# Reading a nanobody interface with a DUF3775 protein

The target is a DUF3775 domain-containing protein from Hyphomicrobiales, possibly just one domain of the full protein.

Target sequence: MTIRDESPVELNISVSTVHEIILHARAYDVKVAPGVGAEGSNPIDDDEMRILESRRDDYTGPELRAVINGLNDSEAVDLIALAWIGRGDFDRASFEEARALAVDRHGDKNADYLMGMPLLGDYLEEGLAELGHPVSEEGE

The site of interest combines helices and loops, with aromatic, aliphatic and charged side chains. The binder is a nanobody, and the starting version has no reliably predicted placement on the target.

Starting binder: QVQLVESGGGLVQPRGSLRLSCAASGFTDDIIFMSWYRQAPGKEREMVSTIVVDVSLTNYSDSVKGRFTISRDNAKNTVYLHMNSLKPEDTAVYYCNADTLYGNPWGQGTQVTVSS

Every structure and every effect on binding here is computed, not measured. Residues are numbered sequentially along each chain, without an antibody numbering scheme. Replacements are always in the binder, and each design is built from and compared with the parent, the best design up to that point.

## The CDR2 and CDR3 loops

Design 1 is p.Asn59His/p.Leu101Thr, in CDR2 and CDR3 respectively. With the parent's position uncertain, neither old residue has known partners. What do an imidazole ring and a small polar side chain bring?

Result: predicted affinity is lower, and the starting binder stays the parent. The complex remains uncertain, so contacts offer no explanation.

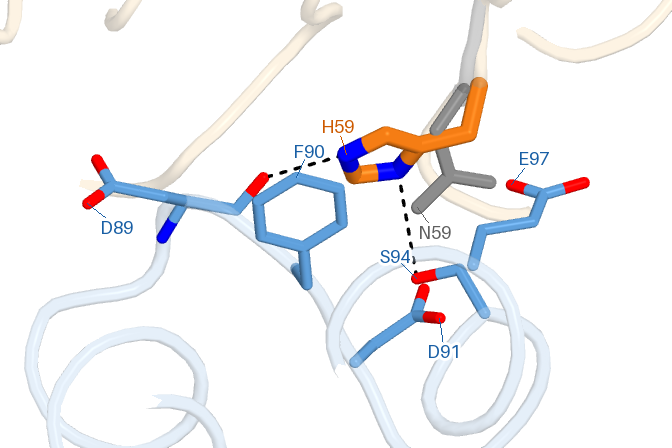
The p.Asn59His replacement near target Asp89, Phe90 and Asp91, with the old binder laid onto the new pose; old side chains are gray, new ones orange and target residues blue. Throughout, dashed lines are the polar contacts of just the one model drawn; the discussion ignores those that don't recur across predictions.

Design 2, p.Leu57Phe/p.Leu101Phe, changes a leucine in each of those loops, again without known partners. How does the target receive aromatic rings?

Result: predicted affinity rises sharply, and this design becomes the parent. In a now well-defined complex, binder Phe57 lies against target Asp89, Phe90 and Ser94. Binder Phe101 nestles among target Ile80, Arg105, His106, Lys109, Asn110 and Tyr113. Broad, flat rings probably cover these surfaces better than leucine, though this design cannot divide the credit.

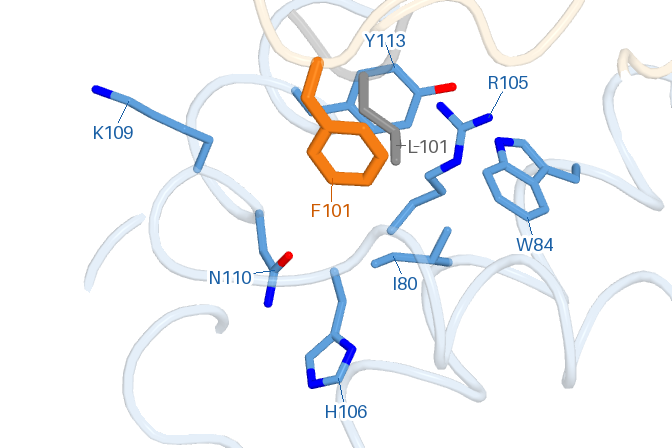
The p.Leu101Phe replacement with target Ile80, Arg105, His106 and Tyr113.

Design 3 is p.Asp29Asn/p.Val52Ala/p.Phe101Leu. Binder Asp29, in CDR1, grazes target Arg105; binder Val52, in CDR2, rests on target Phe90; and binder Phe101 fills the pocket just described. What follows from removing a charge and trimming these hydrophobic side chains?

Result: the predicted effect is strongly negative. Binder Asn29 still grazes Arg105 and Ala52 meets target Leu101, but the binder's Leu101 only brushes target Arg105 and Tyr113. Hydrogen bonds to target Arg105 and Gly88 also go. An underfilled pocket is a likely contributor.

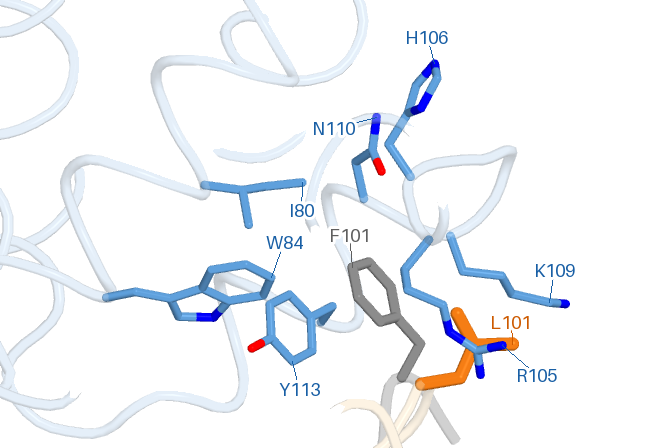
The p.Phe101Leu replacement with target Ile80, Arg105 and Tyr113.

Design 4 is p.Phe57Leu/p.Tyr102Ile. Binder Phe57 covers target Asp89, Phe90 and Ser94, while binder Tyr102 leans on target Lys109. Can aliphatic side chains do these jobs?

Result: predicted affinity is essentially unchanged, and the parent is kept. Binder Leu57 contacts target Phe90 and Glu97, and Ile102 has no lasting partner. Binder Met47 and Thr50 gain contacts with target Gly88 and Asp89, perhaps offsetting losses in CDR1. Neither ring seems indispensable, which hints that Phe101 drove the earlier gain.

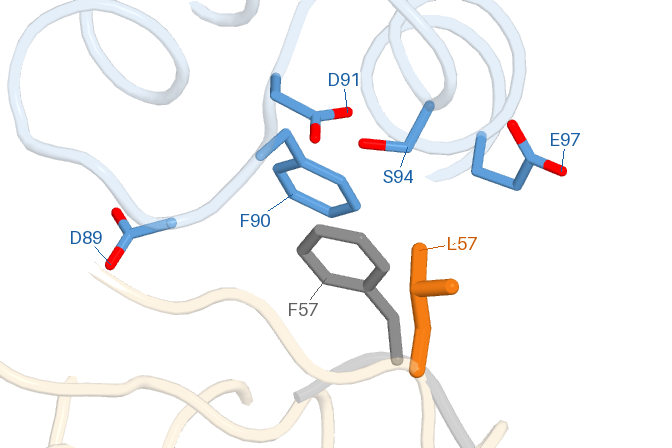
The p.Phe57Leu replacement with target Phe90, Ser94 and Glu97.

Design 5 is p.Asn59Tyr/p.Thr100Asn/p.Phe101Tyr. Binder Asn59 hydrogen-bonds to the backbone of target Gly88 and Asp89, binder Thr100 skims target Tyr113, and binder Phe101 occupies its pocket. How do the tyrosines and the new amide fare?

Result: predicted affinity falls steeply, and the binder can no longer be placed reliably. The added hydroxyl at 101 may not suit the pocket, or tyrosine at 59 may forfeit the backbone bonds; the effects cannot be separated.

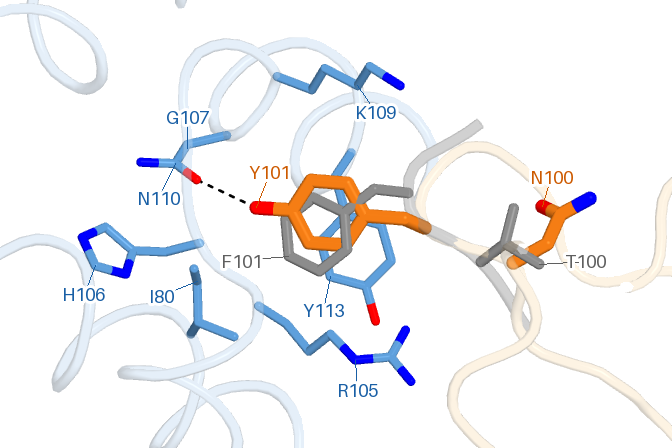
The p.Phe101Tyr and p.Thr100Asn replacements with target Arg105, His106 and Tyr113.

## Around target Trp84, Phe90 and Tyr113

Design 6 is p.Phe33Trp/p.Asn59Tyr. Binder Phe33, in CDR1, sits against target Trp84, Asp89, Phe90 and Leu101, and binder Asn59 holds the neighbouring loop's backbone. What does extra bulk do here?

Result: predicted affinity is much lower, with no dependable complex. Crowding is plausible, but p.Asn59Tyr also appears in design 5, so tryptophan cannot be singled out.

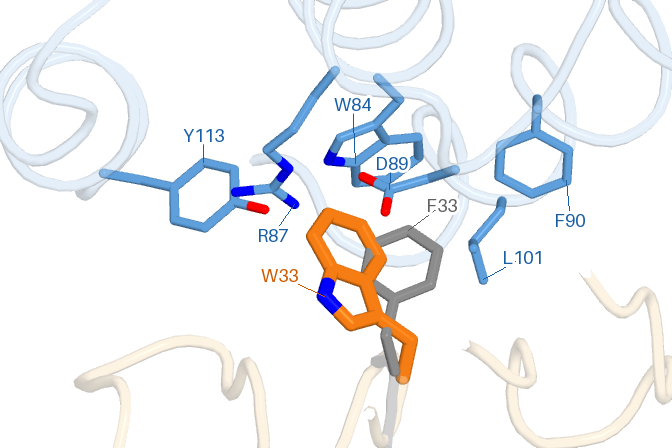
The p.Phe33Trp replacement near target Trp84, Asp89 and Phe90, with the variant laid onto the earlier design's pose.

Design 7, p.Phe57Ser/p.Phe101Thr, changes the binder rings beside target Phe90 and target Tyr113. How do small hydroxyl-bearing side chains compare?

Result: the predicted effect is large and negative, and the docking becomes uncertain. Serine and threonine probably offer too little surface to replace the rings.

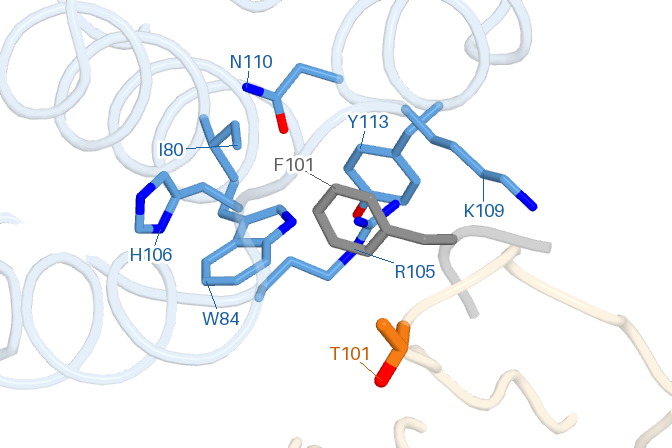
The p.Phe101Thr replacement with target Ile80, His106 and Tyr113.

Design 8 is p.Phe101His alone. The old ring touches target Ile80 and Tyr113 and the stretch from Arg105 to Asn110. Does a smaller, polar aromatic ring serve the same purpose?

Result: predicted affinity drops a long way. Binder His101 makes only glancing contact with target Arg105 and Tyr113, and new hydrogen bonds from binder Ser35 and Tyr37 to target Asp89 do not compensate. This isolates position 101: despite its polar rim, the pocket appears to prefer a full-sized nonpolar ring.

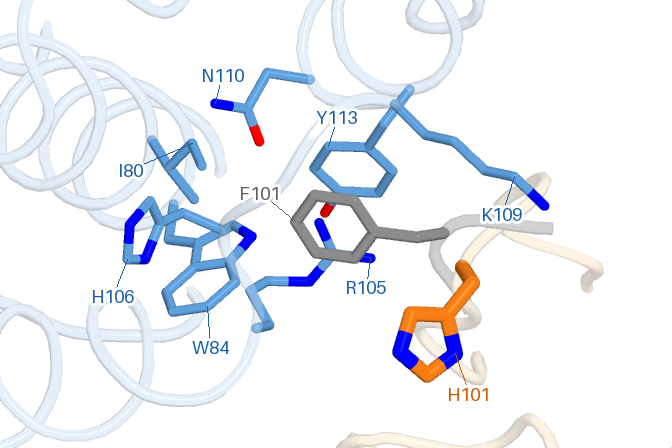
The p.Phe101His replacement with target Ile80, Arg105 and Tyr113.

Design 9 rewrites part of CDR3 with p.Asp99Arg/p.Thr100Ile/p.Phe101Ile. Binder Asp99 forms a salt bridge with target Arg87 and both touches and hydrogen-bonds to target Tyr113, while lying near the like-charged target Asp89. Binder Thr100 skims Tyr113, and Phe101 is in its pocket. What comes of a charge reversal flanked by isoleucines?

Result: predicted affinity is far lower, and no trustworthy pose emerges. Arginine could complement target Asp89, but repulsion from Arg87 and loss of the pocket ring probably weigh more.

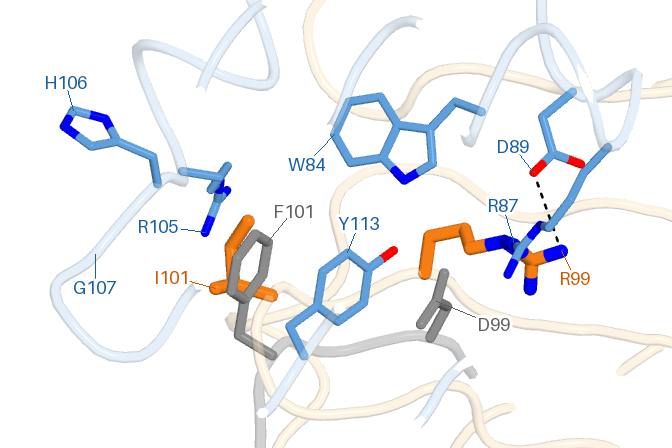
The p.Phe101Ile and p.Asp99Arg replacements with target Arg87, Asp89, Arg105 and Tyr113.

Design 10 is p.Ile31Arg/p.Phe57Leu/p.Tyr102Leu. Binder Ile31 hydrogen-bonds through its backbone to target Arg105, while binder Phe57 and Tyr102 contact target Phe90 and Lys109 respectively. How does a positive charge in CDR1 combine with these leucines?

Result: predicted affinity falls heavily. Binder Arg31 keeps the backbone bond, Leu57 meets target Phe90 and Glu97, and Leu102 has no consistent partner. The contacts explain little. Since similar changes at 57 and 102 are neutral in design 4, a positive charge near target Arg105 is one suspect.

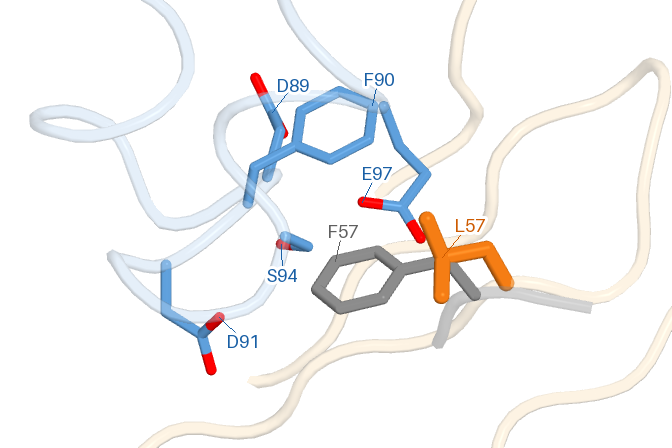
The p.Phe57Leu replacement with target Asp89, Phe90 and Glu97.

## The neighbourhood of target Arg87 and Arg105

Design 11 is p.Ile32Val/p.Thr50Glu/p.Asp99Arg. Binder Ile32 nestles against target Trp84, Leu101 and Tyr113, binder Thr50 lightly touches target Asp89, and binder Asp99 pairs with target Arg87. What happens when charges are redistributed and the isoleucine shortened?

Result: the predicted effect is strongly negative, leaving the binder's position unresolved. Both new charges would face like charges, Glu50 at target Asp89 and Arg99 at target Arg87, so repulsion is a reasonable inference.

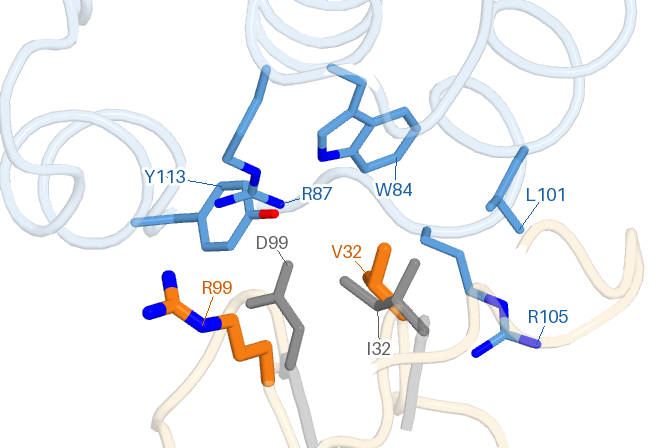
The p.Ile32Val and p.Asp99Arg replacements with target Trp84, Arg87 and Leu101.

Design 12 is p.Asp99Glu. The aspartate engages target Arg87 and Tyr113 and sits close to target Asp89. What difference does one methylene group make?

Result: predicted affinity is much higher, and this is the new parent. Binder Glu99 preserves the salt bridge and the Tyr113 interactions, but is no longer close to Asp89. The longer chain probably lets the carboxylate keep its partners while escaping repulsion. Elsewhere, binder Phe57 gains target Glu97 and binder Phe33 loses target Leu101.

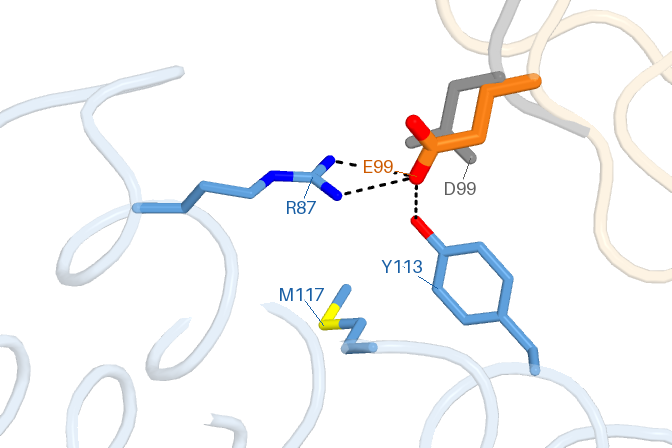
The p.Asp99Glu replacement with target Arg87, Tyr113 and Met117.

Design 13 is p.Ile32Ala/p.Phe33Asn. Binder Ile32 now contacts target Trp84, Leu101, Arg105 and Tyr113, and binder Phe33 contacts target Trp84, Asp89 and Phe90. How does CDR1 manage with smaller side chains?

Result: predicted affinity falls markedly, and the complex is no longer well defined. Alanine and asparagine probably leave the hydrophobic patch around target Trp84 poorly covered.

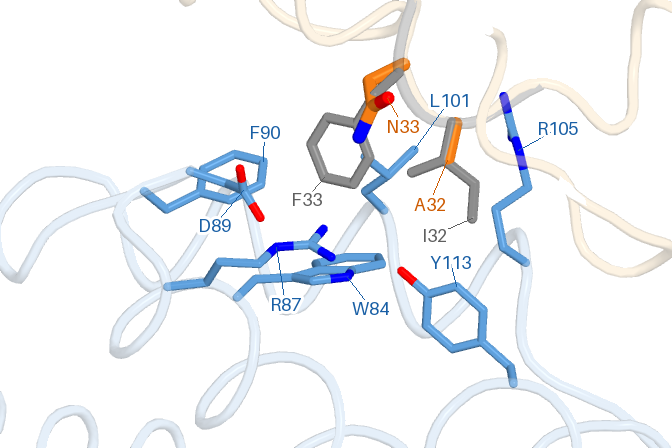
The p.Ile32Ala and p.Phe33Asn replacements near target Trp84, Phe90 and Leu101, with the variant laid onto the earlier design's pose.

Design 14 is p.Asp30Ser/p.Phe101Leu. Binder Asp30 just reaches target Arg105, and binder Phe101 fills the pocket beside it. With Glu99 in place, how does leucine at 101 do?

Result: predicted affinity is far lower. The binder shifts, its Ser30 has no stable partner, and its Leu101 only skims target Asp104 and Arg105. Binder Ile32 lets go of target Trp84 and Tyr113. This resembles design 8, suggesting that the ring also helps set the binder's orientation.

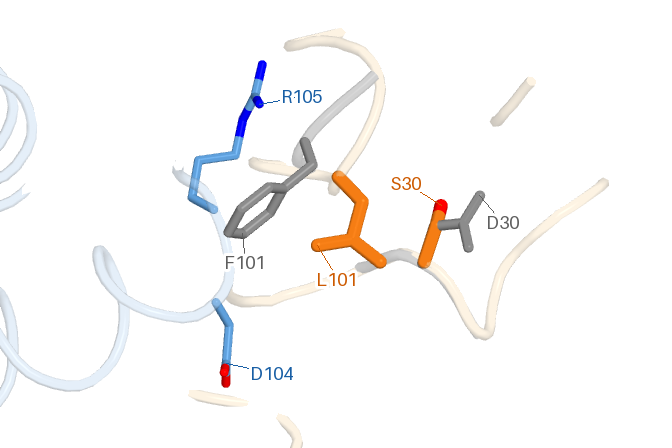
The p.Phe101Leu and p.Asp30Ser replacements with target Asp104 and Arg105, the old binder laid onto the new pose.

## From the CDR2 tip to CDR3 and CDR1

Design 15 is p.Asp54Gln/p.Ser56Gly/p.Phe57Arg. Binder Asp54 forms a salt bridge with target Arg105, Ser56 has no regular partner, and Phe57 lies on target Phe90, Ser94 and Glu97. What follows from making this loop more positive?

Result: predicted affinity rises, and the design takes over as parent. Binder Arg57 keeps the Phe90 contact, forms salt bridges with target Asp91 and Glu97, and hydrogen-bonds to Ser94. Binder Gln54 gives up the salt bridge and rests on target Leu101, while Gly56 stays unengaged. Arginine's long stem and charged tip seem well matched to an aromatic ring flanked by acids, although its contribution is not isolated.

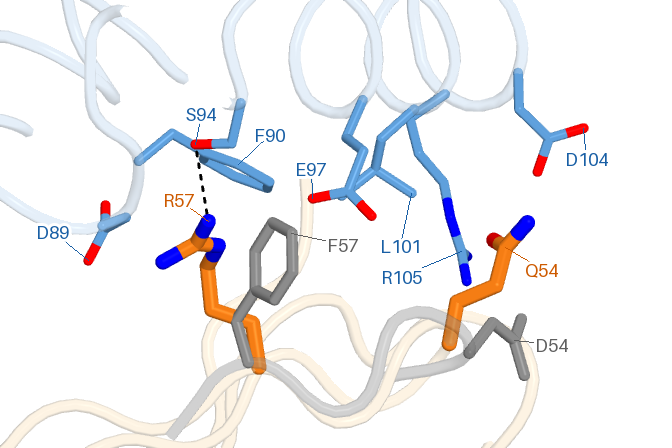
The p.Phe57Arg and p.Asp54Gln replacements with target Phe90, Glu97, Leu101 and Arg105.

Design 16 is p.Glu99Leu. Binder Glu99 pairs with target Arg87, and both rests against and hydrogen-bonds to target Tyr113. Is this position about shape or charge?

Result: the predicted effect is large and negative, with no reliable binding pose. Leucine can form neither polar interaction, so the carboxylate appears central, in keeping with the losses in both Arg99 designs.

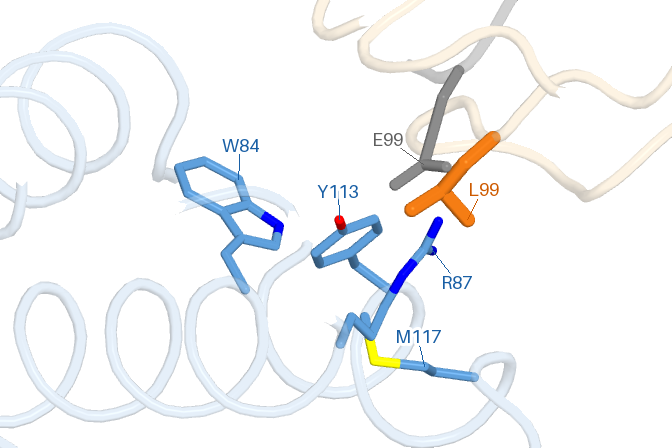
The p.Glu99Leu replacement with target Trp84, Arg87 and Tyr113.

Design 17 is p.Thr100Phe. Binder Thr100 makes only slight contact with target Tyr113. What does another ring in CDR3 contribute?

Result: predicted affinity is lower. Binder Phe100 still only grazes Tyr113, so its bulk finds little to cover. Binder Phe101 gains target Trp84 and binder Tyr102 loses target Lys109, but these changes do not clearly explain the decline.

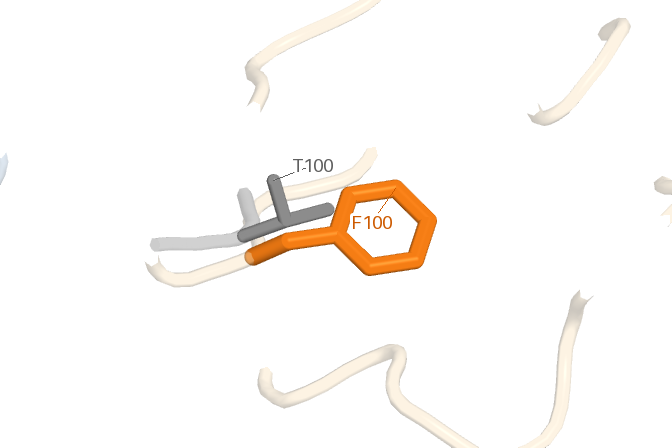
The p.Thr100Phe replacement, with no target residue close enough to be drawn.

Design 18 is p.Ile32Gly/p.Phe33Ile/p.Phe101Arg. Binder Ile32 touches target Trp84, Leu101 and Arg105, Phe33 touches target Trp84, Asp89 and Phe90, and Phe101 is in its pocket. Does swapping phenylalanine for arginine work here as at 57, alongside a slimmer CDR1?

Result: predicted affinity falls sharply, and the parent stands. The binder moves: its Gly32 only brushes target Arg105, Ile33 retains just Trp84, and Arg101 lies near the like-charged Arg105. CDR1's backbone bonds to Arg105 disappear. Lost hydrophobic contact and repulsion probably both contribute.

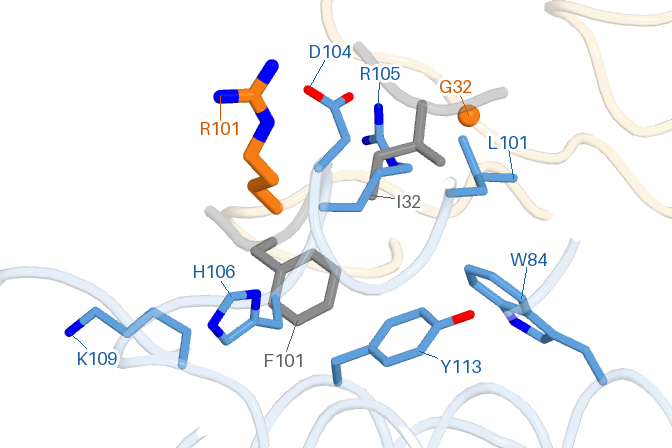
The p.Phe101Arg and p.Ile32Gly replacements with target Trp84, Arg105 and Lys109.

## The whole interface

The best overall is design 15, with a confidently modelled interface and far higher predicted affinity than the starting binder. It carries p.Asp54Gln/p.Ser56Gly/p.Leu57Arg/p.Asp99Glu/p.Leu101Phe.

Final binder: QVQLVESGGGLVQPRGSLRLSCAASGFTDDIIFMSWYRQAPGKEREMVSTIVVQVGRTNYSDSVKGRFTISRDNAKNTVYLHMNSLKPEDTAVYYCNAETFYGNPWGQGTQVTVSS

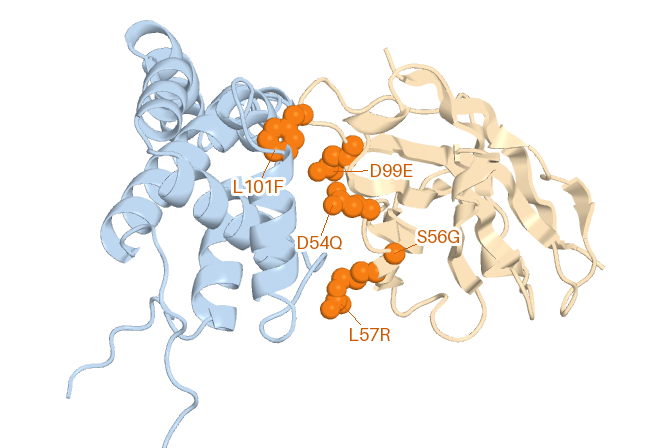
The final complex, with the target pale blue, the binder pale orange and side chains that differ from the start as orange spheres.

The predictions most clearly favor two CDR3 features. One is phenylalanine at binder position 101, in the pocket bounded by target Ile80, Arg105, His106 and Tyr113. The other is an acid at 99, preferably glutamate, reaching target Arg87 and Tyr113 while avoiding Asp89.

With evidence only from combined replacements, they also favor hydrophobic binder Ile32 and Phe33 over target Trp84, and Asn59 against the backbone of target Asp89. Position 57 is more flexible, but arginine, together with Gln54 and Gly56, fares best, spanning target Phe90, Asp91 and Glu97.

The predictions discourage smaller or more polar residues at binder 101, loss of the acid at 99, a bulky ring at 100, shrinking 32 and 33, and probably positive charges facing target Arg87 or Arg105.